Target: HNH domain-containing protein from an unclassified Acidovorax

Target sequence: MKKLASLRRKAFQAQNCRCFYCQLPMWDGDGEAEFVERYHLTVALARLLRATAEHLEARQDGGRDTAANIAAACFHCNSMRHKGRPRAAPSPVQYRNRVQARIAAGKWHPAIKHLQKADQAGIVS

Starting binder sequence: SRRADFAEVKRLWAEALGVPPEDNPDYRELLAALEDADDDYFPQTLLIIIDSPDFRRSLRRLPGASDAGVERLRRYLEEVDRRRRRRQ

Backbone model:
């Protein structure tokens, strides 16, 4: 297993399979089909919830591949943090606060209503 | 307006894939979820999707899909996002 993939997997498990930023459930490795069935998602929505290796401090800023610097973030949150700005992503703290505020309003993640329905039906723990 | 922007996105999405949205339920549900979310970030979310390897693999399975259609969709999404940023 590559070092970065191993760090992602460890962070994923330490985070109880939830995104560092939005805290929604994620899947990793070969888990797509089970995740789709469990949460009644389409494949397109489930792929936004794939776990990725998130560098809290970017490599260009001196960030290293260490357990302290690698979190598990869903594809949506990781991609959105780095999208549209060629020079700088927001800090992890600033970004997490923004994401949490929008999640609290029932927004941000396209899969949020599917996941909320699963919670209300008692399908997920 | 946001509603008008989504109507155009749905049209351009269908052109890019070469199928009506009703014939590709996976992306129909995605677009519906984004429209229903009442969130100004939808252009950025769609841009990360169309740039993803998973989306490109999906296009290869669709005989009517076109790179030119995807580029028209990308340019429109970038314009919608630019208008949103200017309103800040």
């Amino acid at each position: 297993m590559k070092k970065l993939a191993s760090l992602r997997r460890k962070a994923f498990q330490a985070q109880n399979c939830r995104c560092f930023y939005c805290q929604l459930p994620m899947w990793d490795g070969d888990g797509e089909a089970e995740f789709v069935e469990r949460y009644h998602l389409t494949v397109a929505l489930a792929r936004l919830l794939r776990a990725t290796a998130e560098h809290l401090e970017a490599r260009q800023d001196g960030g290293r591949d260490t357990a302290a610097n690698i979190a598990a973030a869903c594809f949506h949150c990781n991609s959105m943090r780095h999208k549209g700005r060629p020079r700088a992503a927001p800090s992890p703290v600033q970004y997490r606060n923004r994401v949490q505020a929008r999640i609290a309003a029932g927004k941000w993640h396209p899969a949020i209503k599917h996941l909320q329905k699963a919670d209300q039906a008692g399908i997920v723990s | 307006s946001r509603r008008a922007d989504f109507a155009e996105v749905k049209r351009l999405w269908a052109e890019a894939l070469g199928v009506p949205p009703e014939d590709n339920p996976d992306y129909r549900e995605l677009l519906a979820a984004l429209e229903d979310a009442d969130d100004d970030y939808f252009p950025q979310t769609l841009l990360i999707i169309i740039d993803s390897p998973d989306f490109r693999r999906s296009l290869r399975r669709l005989p009517g899909a076109s790179d030119a259609g995807v580029e028209r969709l990308r340019r429109y999404l970038e314009e919608v996002d630019r208008r949103r940023r200017r309103r800040q």

All structures and binding effects here are computed predictions, not measurements.

## Mutant 1

Problem: The starting binder is the first reference. Its Thr45 hydrogen-bonds to target His76, Leu47 touches target Lys83, and Ile48 nestles among target His76, Ser79, Met80 and Lys83. Does the T45N/L47Y/I48F mutant bind more tightly?

Solution: No, it is predicted to bind far less tightly. No reliable binding arrangement emerges, suggesting that this face of binder helix 3 no longer fits.

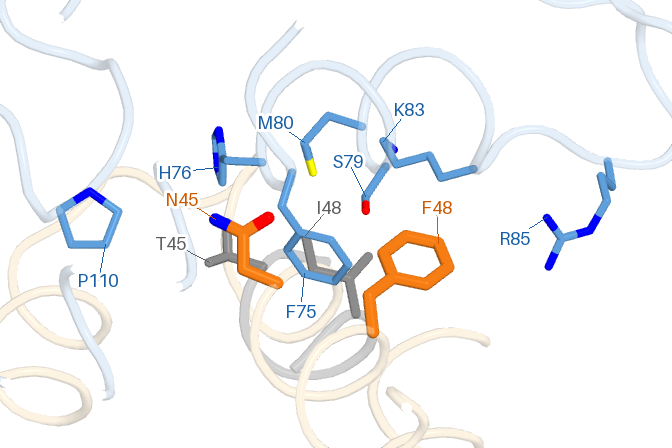
I48F and T45N near target His76, Met80 and Lys83, with old side chains gray, new ones orange and target residues blue. Only one of the repeated predictions is pictured each time, with dashes for its possible hydrogen bonds; only those that persist from model to model count as bonds in the text.

## Mutant 2

Problem: Binder Ile49 rests against target Leu48, and Asp54 forms a salt bridge with target Arg47. Which direction does binding move with I49V and D54W?

Solution: Upward, by prediction, making this the reference. Val49 only grazes target Leu48, while Trp54 lies against target Arg47. Its broad ring may compensate for the lost bridge, but neither edit is isolated.

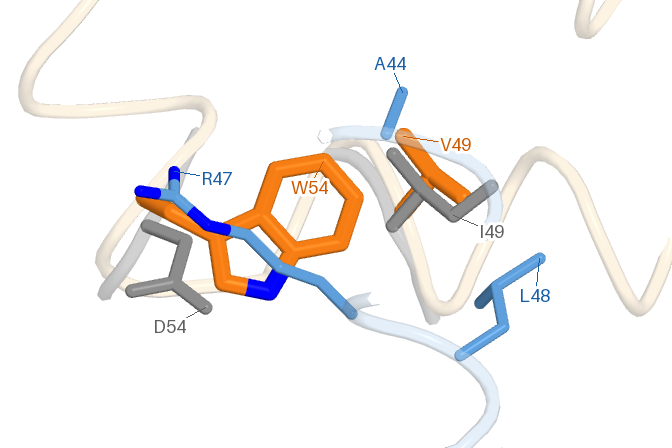
D54W and I49V near target Arg47 and Leu48.

## Mutant 3

Problem: Binder Ala37 has no lasting contact, while Leu47 and Trp54 meet target Lys83 and Arg47, respectively. Do A37W, L47E and W54Y favour or disfavour binding?

Solution: They strongly disfavour predicted binding. Trp37 reaches target Trp108 through Pro110, Glu47 pairs with target Lys83, and Tyr54 hydrogen-bonds to target Arg50. Losses elsewhere may outweigh these gains: binder Asp26 and Asp36 give up a hydrogen bond and a salt bridge.

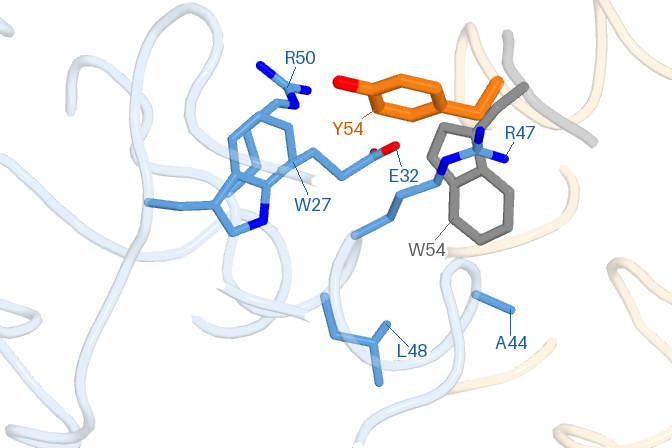
W54Y near target Arg47 and Arg50.

## Mutant 4

Problem: Binder Leu30 grazes target Leu45, Leu48 and Pro110, Tyr41 hydrogen-bonds to target Arg102, and Leu47 touches target Lys83. Does L30Y/Y41H/L47H bind more tightly than the reference?

Solution: No, modelled binding is far weaker. Without a dependable complex, the contacts cannot explain why.

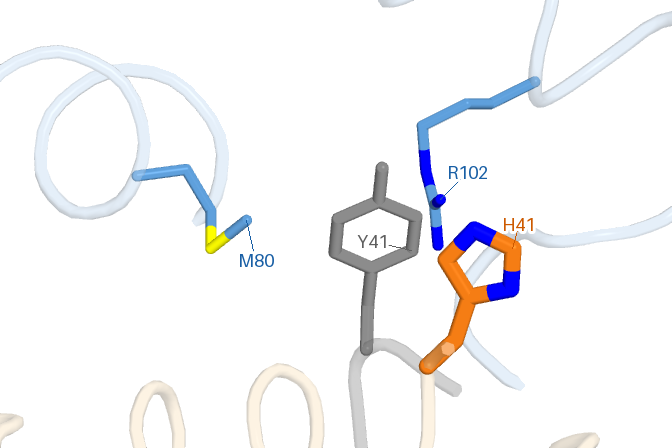
Y41H near target Met80 and Arg102.

## Mutant 5

Problem: Binder Gln44 touches target Met80 and shares target Lys83 with Leu47. Which way does binding move with Q44W and L47Q?

Solution: Downward, by prediction. Both positions keep their partners, and Gln47 adds a hydrogen bond to target Lys83. The contacts leave the decline unexplained.

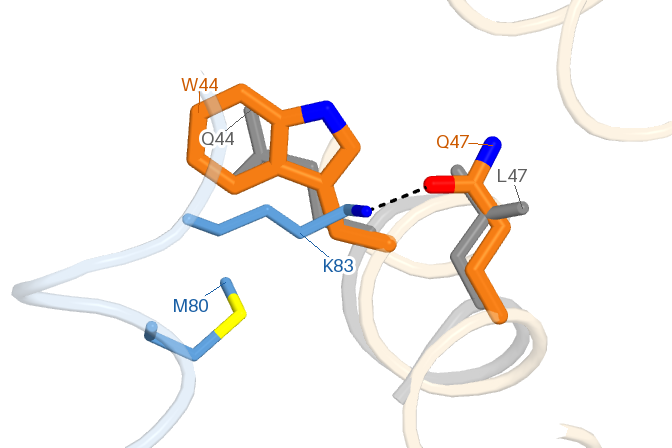
Q44W and L47Q near target Met80 and Lys83.

## Mutant 6

Problem: Binder Asp26 hydrogen-bonds to the target's Val43 backbone, Asp36 pairs with target Lys113, and Leu47 meets target Lys83. Do D26N, D36G and L47R favour or disfavour binding?

Solution: They strongly disfavour computed binding. Asn26 keeps the hydrogen bond, but Gly36 and Arg47 disengage. Removing acids and adding a base probably suits this positively charged surface poorly.

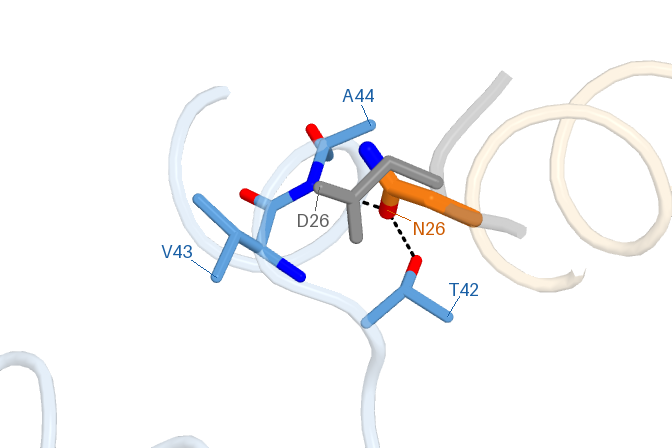
D26N near target Thr42, Val43 and Ala44.

## Mutant 7

Problem: Binder Leu30 skims target Leu45, Leu48 and Pro110, while Asp39 and Leu47 touch target Lys107 and Lys83. Does L30Y/D39G/L47F bind more tightly than the reference?

Solution: No, far weaker binding is expected, and the binder's placement is uncertain. Bulky rings or a loop loosened by glycine could be responsible.

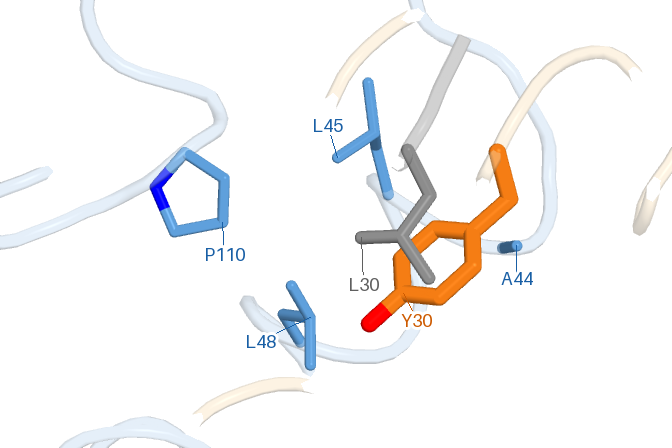
L30Y near target Leu45, Leu48 and Pro110.

## Mutant 8

Problem: Binder Asp36 pairs with target Lys113, Asp39 touches target Lys107, and Gln44 spans target Met80 and Lys83. Where does binding go with D36Q, D39S and Q44T?

Solution: Sharply downward, by prediction. Gln36 scarcely reaches target Lys113, Ser39 keeps its partner, and Thr44 retains only target Met80. The lost salt bridge plausibly contributes.

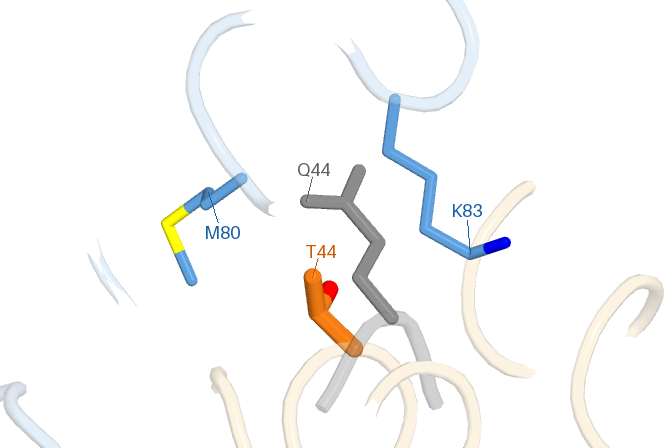
Q44T near target Met80 and Lys83.

## Mutant 9

Problem: Binder Asp26 contacts target Thr42 and Val43, while Leu30 brushes target Leu45, Leu48 and Pro110. Do D26A and L30R favour or disfavour binding?

Solution: They strongly disfavour modelled binding. The binder relocates, with Ala26 grazing target Ala14 and Arg30 hydrogen-bonding to the target's Ile70 backbone. Losing a polar anchor while placing charge beside a hydrophobic patch may unsettle the original arrangement.

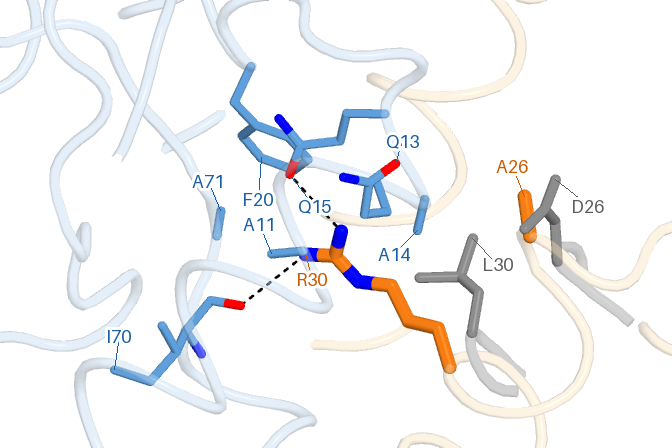
L30R and D26A near target Ala14 and Ile70, with the old binder overlaid on the new pose.

## Mutant 10

Problem: Binder Tyr41 hydrogen-bonds to target Arg102, Ile48 sits against the target helix bearing Met80, and Ser52 touches target Phe75. Does Y41R/I48S/S52N bind more tightly than the reference?

Solution: No, predicted binding is far weaker, with no convincing complex. Ser48 presumably sacrifices hydrophobic packing, and Arg41 may repel target Arg102.

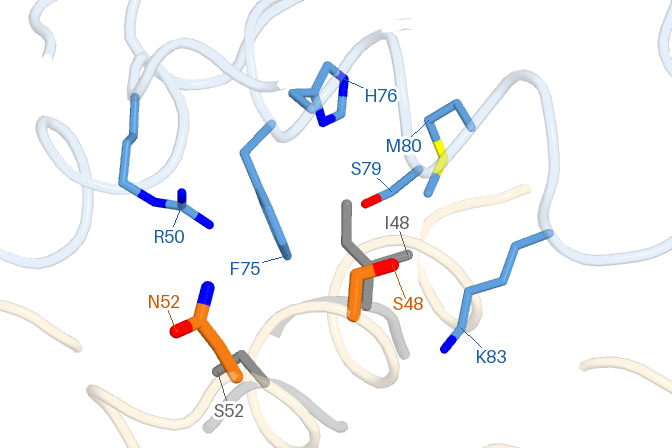
I48S and S52N near target Phe75, Ser79 and Met80.

## Mutant 11

Problem: Binder Asp38 and Asp39 contact target Lys107, and Gln44 touches target Met80 and Lys83. Which direction does binding move with D38E, D39S and Q44P?

Solution: Nowhere much; the prediction stays about flat and the reference stands. Glu38 and Ser39 largely let go, while Pro44 keeps target Met80. New packing of binder Leu30 against target Ala44 and Leu45 may compensate.

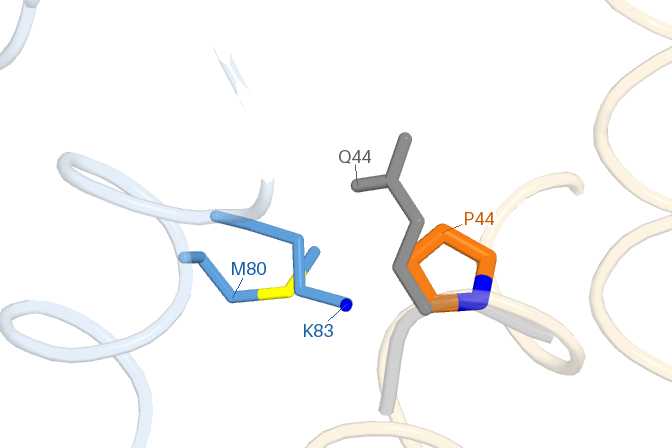
Q44P near target Met80 and Lys83.

## Mutant 12

Problem: Binder Gln44 meets target Met80 and Lys83, while binder Arg85 has no stable partner. Do Q44V and R85W favour or disfavour binding?

Solution: They strongly disfavour predicted binding. Val44 keeps both partners and Trp85 finds none, while binder Leu47 leaves target Lys83. These modest changes hardly explain the drop.

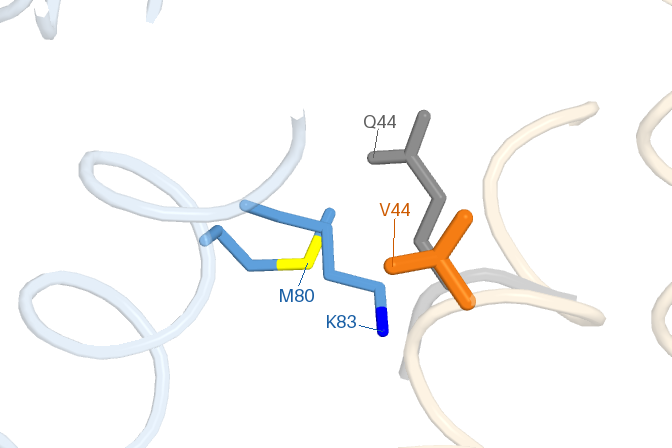
Q44V near target Met80 and Lys83.

## Mutant 13

Problem: Binder Tyr41 hydrogen-bonds to target Arg102, and Gln44 lies across target Met80 and Lys83. Does Y41F/Q44R bind more tightly than the reference?

Solution: No, computed binding is far weaker. Phe41 touches target Arg102 without the hydrogen bond, and Arg44 keeps only target Met80. Repulsion between Arg44 and target Lys83 is one possible cause.

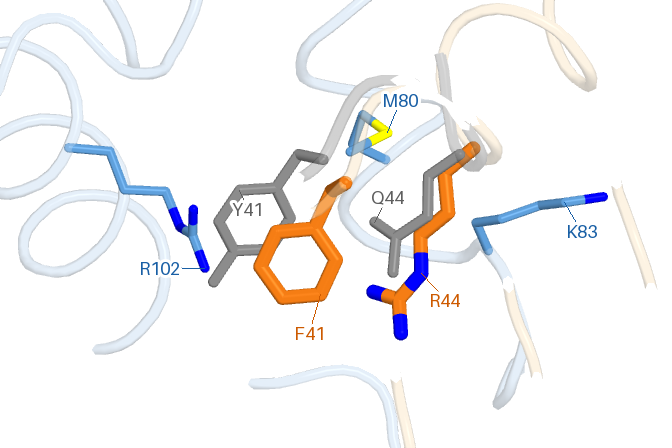
Y41F and Q44R near target Met80, Lys83 and Arg102.

## Mutant 14

Problem: Binder Pro20 and Ala37 lie in loops without lasting target contacts, while Tyr41 hydrogen-bonds to target Arg102. Which way does binding move with P20A, A37Y and Y41F?

Solution: Upward, by prediction, so all three edits enter the reference. Ala20 remains unengaged, and Phe41 touches target Met80 and Arg102. Tyr37 settles against target Lys107 and Trp108 and hydrogen-bonds to the target's His109 backbone. Engaging this loop probably helps, although no edit is isolated.

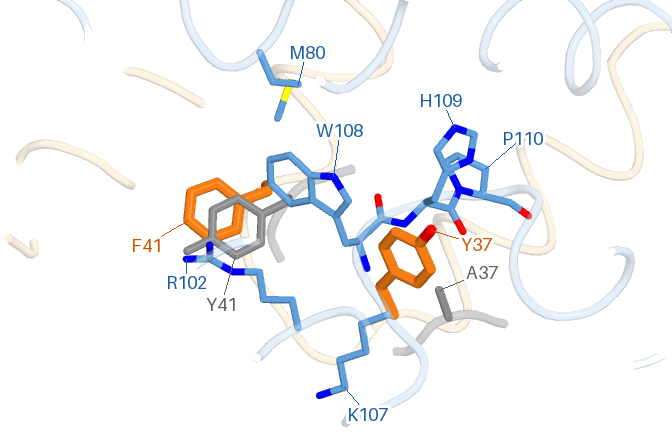
Y41F and A37Y near target Met80, Arg102 and Lys107 through Pro110.

## Mutant 15

Problem: Binder Asp36 pairs with target Lys113, Phe41 touches target Met80 and Arg102, and Arg85 approaches the target's own Arg85. Do D36E, F41S and R85A favour or disfavour binding?

Solution: They disfavour modelled binding. Glu36 preserves the salt bridge and Ala85 removes the like-charge pairing, but Ser41 hardly reaches target Met80. Lost hydrophobic packing seems the likeliest cost.

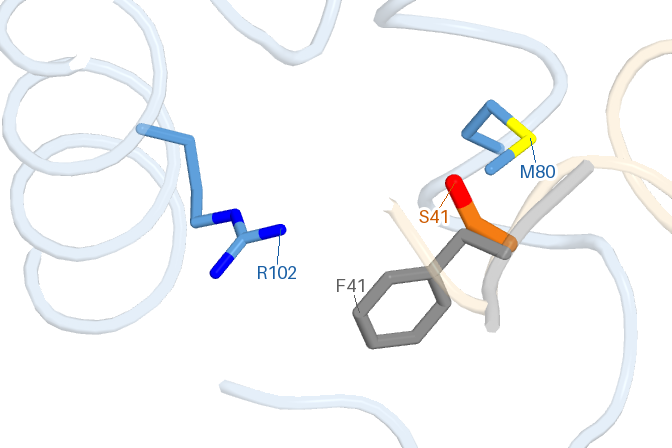
F41S near target Met80 and Arg102.

## Mutant 16

Problem: Binder Tyr27 touches target Ala44, Thr45 hydrogen-bonds to target His76, and Ile48 contacts target His76, Ser79, Met80 and Lys83. Does Y27L/T45S/I48R bind more tightly than the reference?

Solution: No, much weaker binding is expected, and no trustworthy placement appears. A long, charged Arg48 probably fits badly where isoleucine packs.

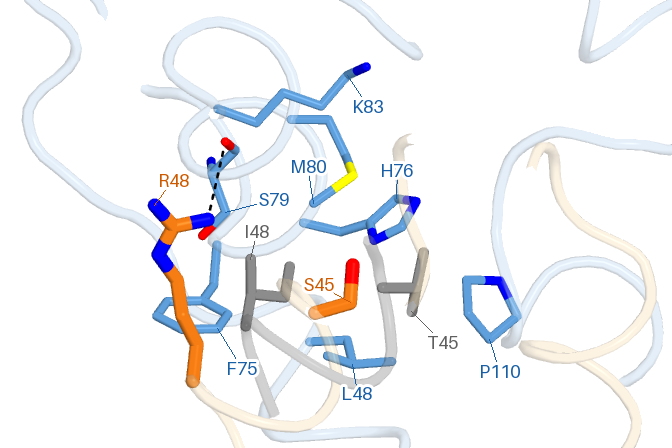
I48R and T45S near target His76, Met80 and Lys83.

## Mutant 17

Problem: Binder Leu34 touches target Pro110, Thr45 hydrogen-bonds to target His76, and Arg85 lies near target Arg85. Where does binding go with L34F, T45A and R85N?

Solution: Downward, by prediction. Phe34 keeps its partner, Asn85 has none, and Ala45 loses the hydrogen bond. Binder Tyr37 now bonds to target His76, apparently too little to offset that loss and reduced packing by binder Tyr27 and Leu30.

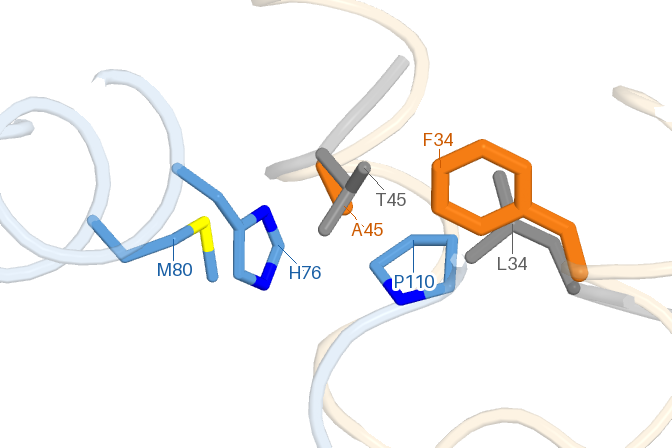
T45A and L34F near target His76, Met80 and Pro110.

## Mutant 18

Problem: Binder Tyr37 contacts target Lys107 through His109, Phe41 meets target Met80 and Arg102, and Trp54 touches target Ala44 and Arg47. Do Y37L, F41V and W54D favour or disfavour binding?

Solution: They favour predicted binding, and this becomes the reference. Leu37 lies along target Lys107 through Pro110, Val41 touches target Met80 and Trp108, and Asp54 restores the salt bridge to target Arg47. Smaller hydrophobic side chains may fit the loop better, though the bridge could share the credit.

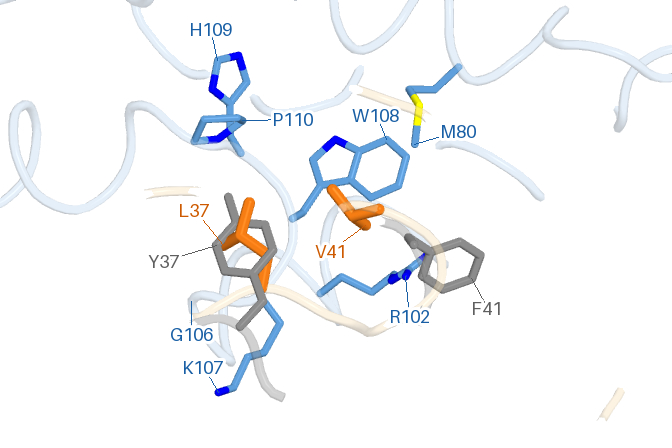
Y37L and F41V near target Met80 and Lys107 through Pro110.

## Mutant 19

Problem: Binder Pro25 grazes target Thr42, and Leu47 leans on target Lys83. Does P25G/L47Q bind more tightly than the reference?

Solution: No, it is predicted to bind about as tightly, so the reference stands. Gly25 loses a marginal contact, while Gln47 still packs against target Lys83, perhaps standing in adequately for leucine.

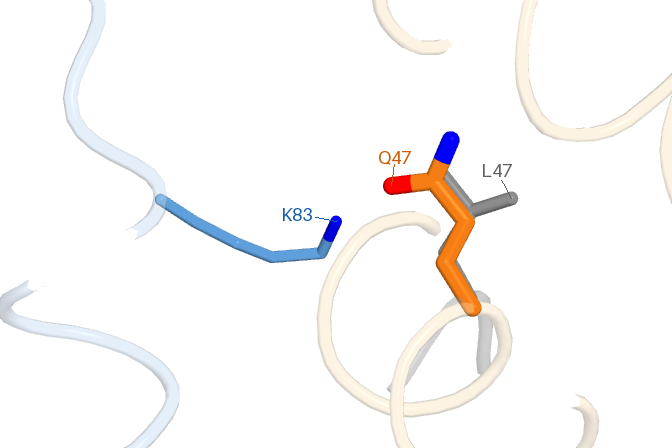
L47Q near target Lys83.

## The best design and its lessons

Mutant 18 is the overall best, with far better predicted binding than the start. Its net edits are P20A, A37L, Y41V and I49V.

Final sequence: SRRADFAEVKRLWAEALGVAPEDNPDYRELLAALEDLDDDVFPQTLLIVIDSPDFRRSLRRLPGASDAGVERLRRYLEEVDRRRRRRQ

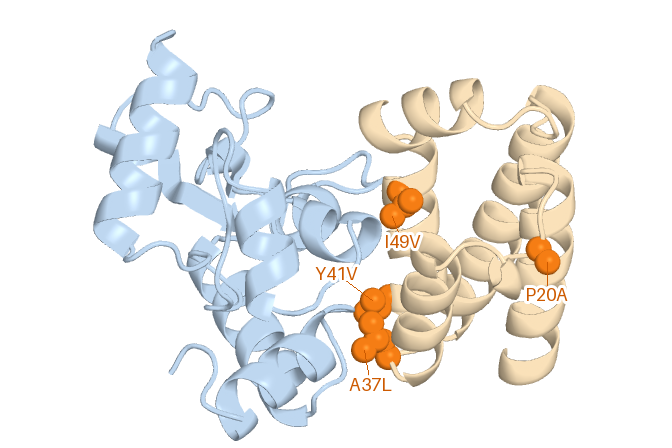
The final complex, with the target pale blue, the binder pale orange and side chains that differ from the start as orange spheres.

Because every mutant combines edits, preferences at single positions are inferences. The predictions favour a hydrophobic centre: binder Leu37 along the target's Lys107–Pro110 loop, Val41 against target Met80 and Trp108, and Ile48 against target Phe75, Ser79 and Met80. Binder Thr45 supplies a hydroxyl for target His76, while Leu34, Gln44 and Leu47 cover target Pro110, Met80 and Lys83, respectively.

Around this centre, they favour acids. Binder Asp36 pairs with target Lys113, Asp38 and Asp40 with target Arg102, and Asp54 with target Arg47, while Asp26 hydrogen-bonds to the target's Val43 backbone.

They disfavour combinations that remove the acids at binder positions 26 or 36, replace Thr45 or Ile48, put rings at 30 or 47, or introduce arginine facing this largely basic site.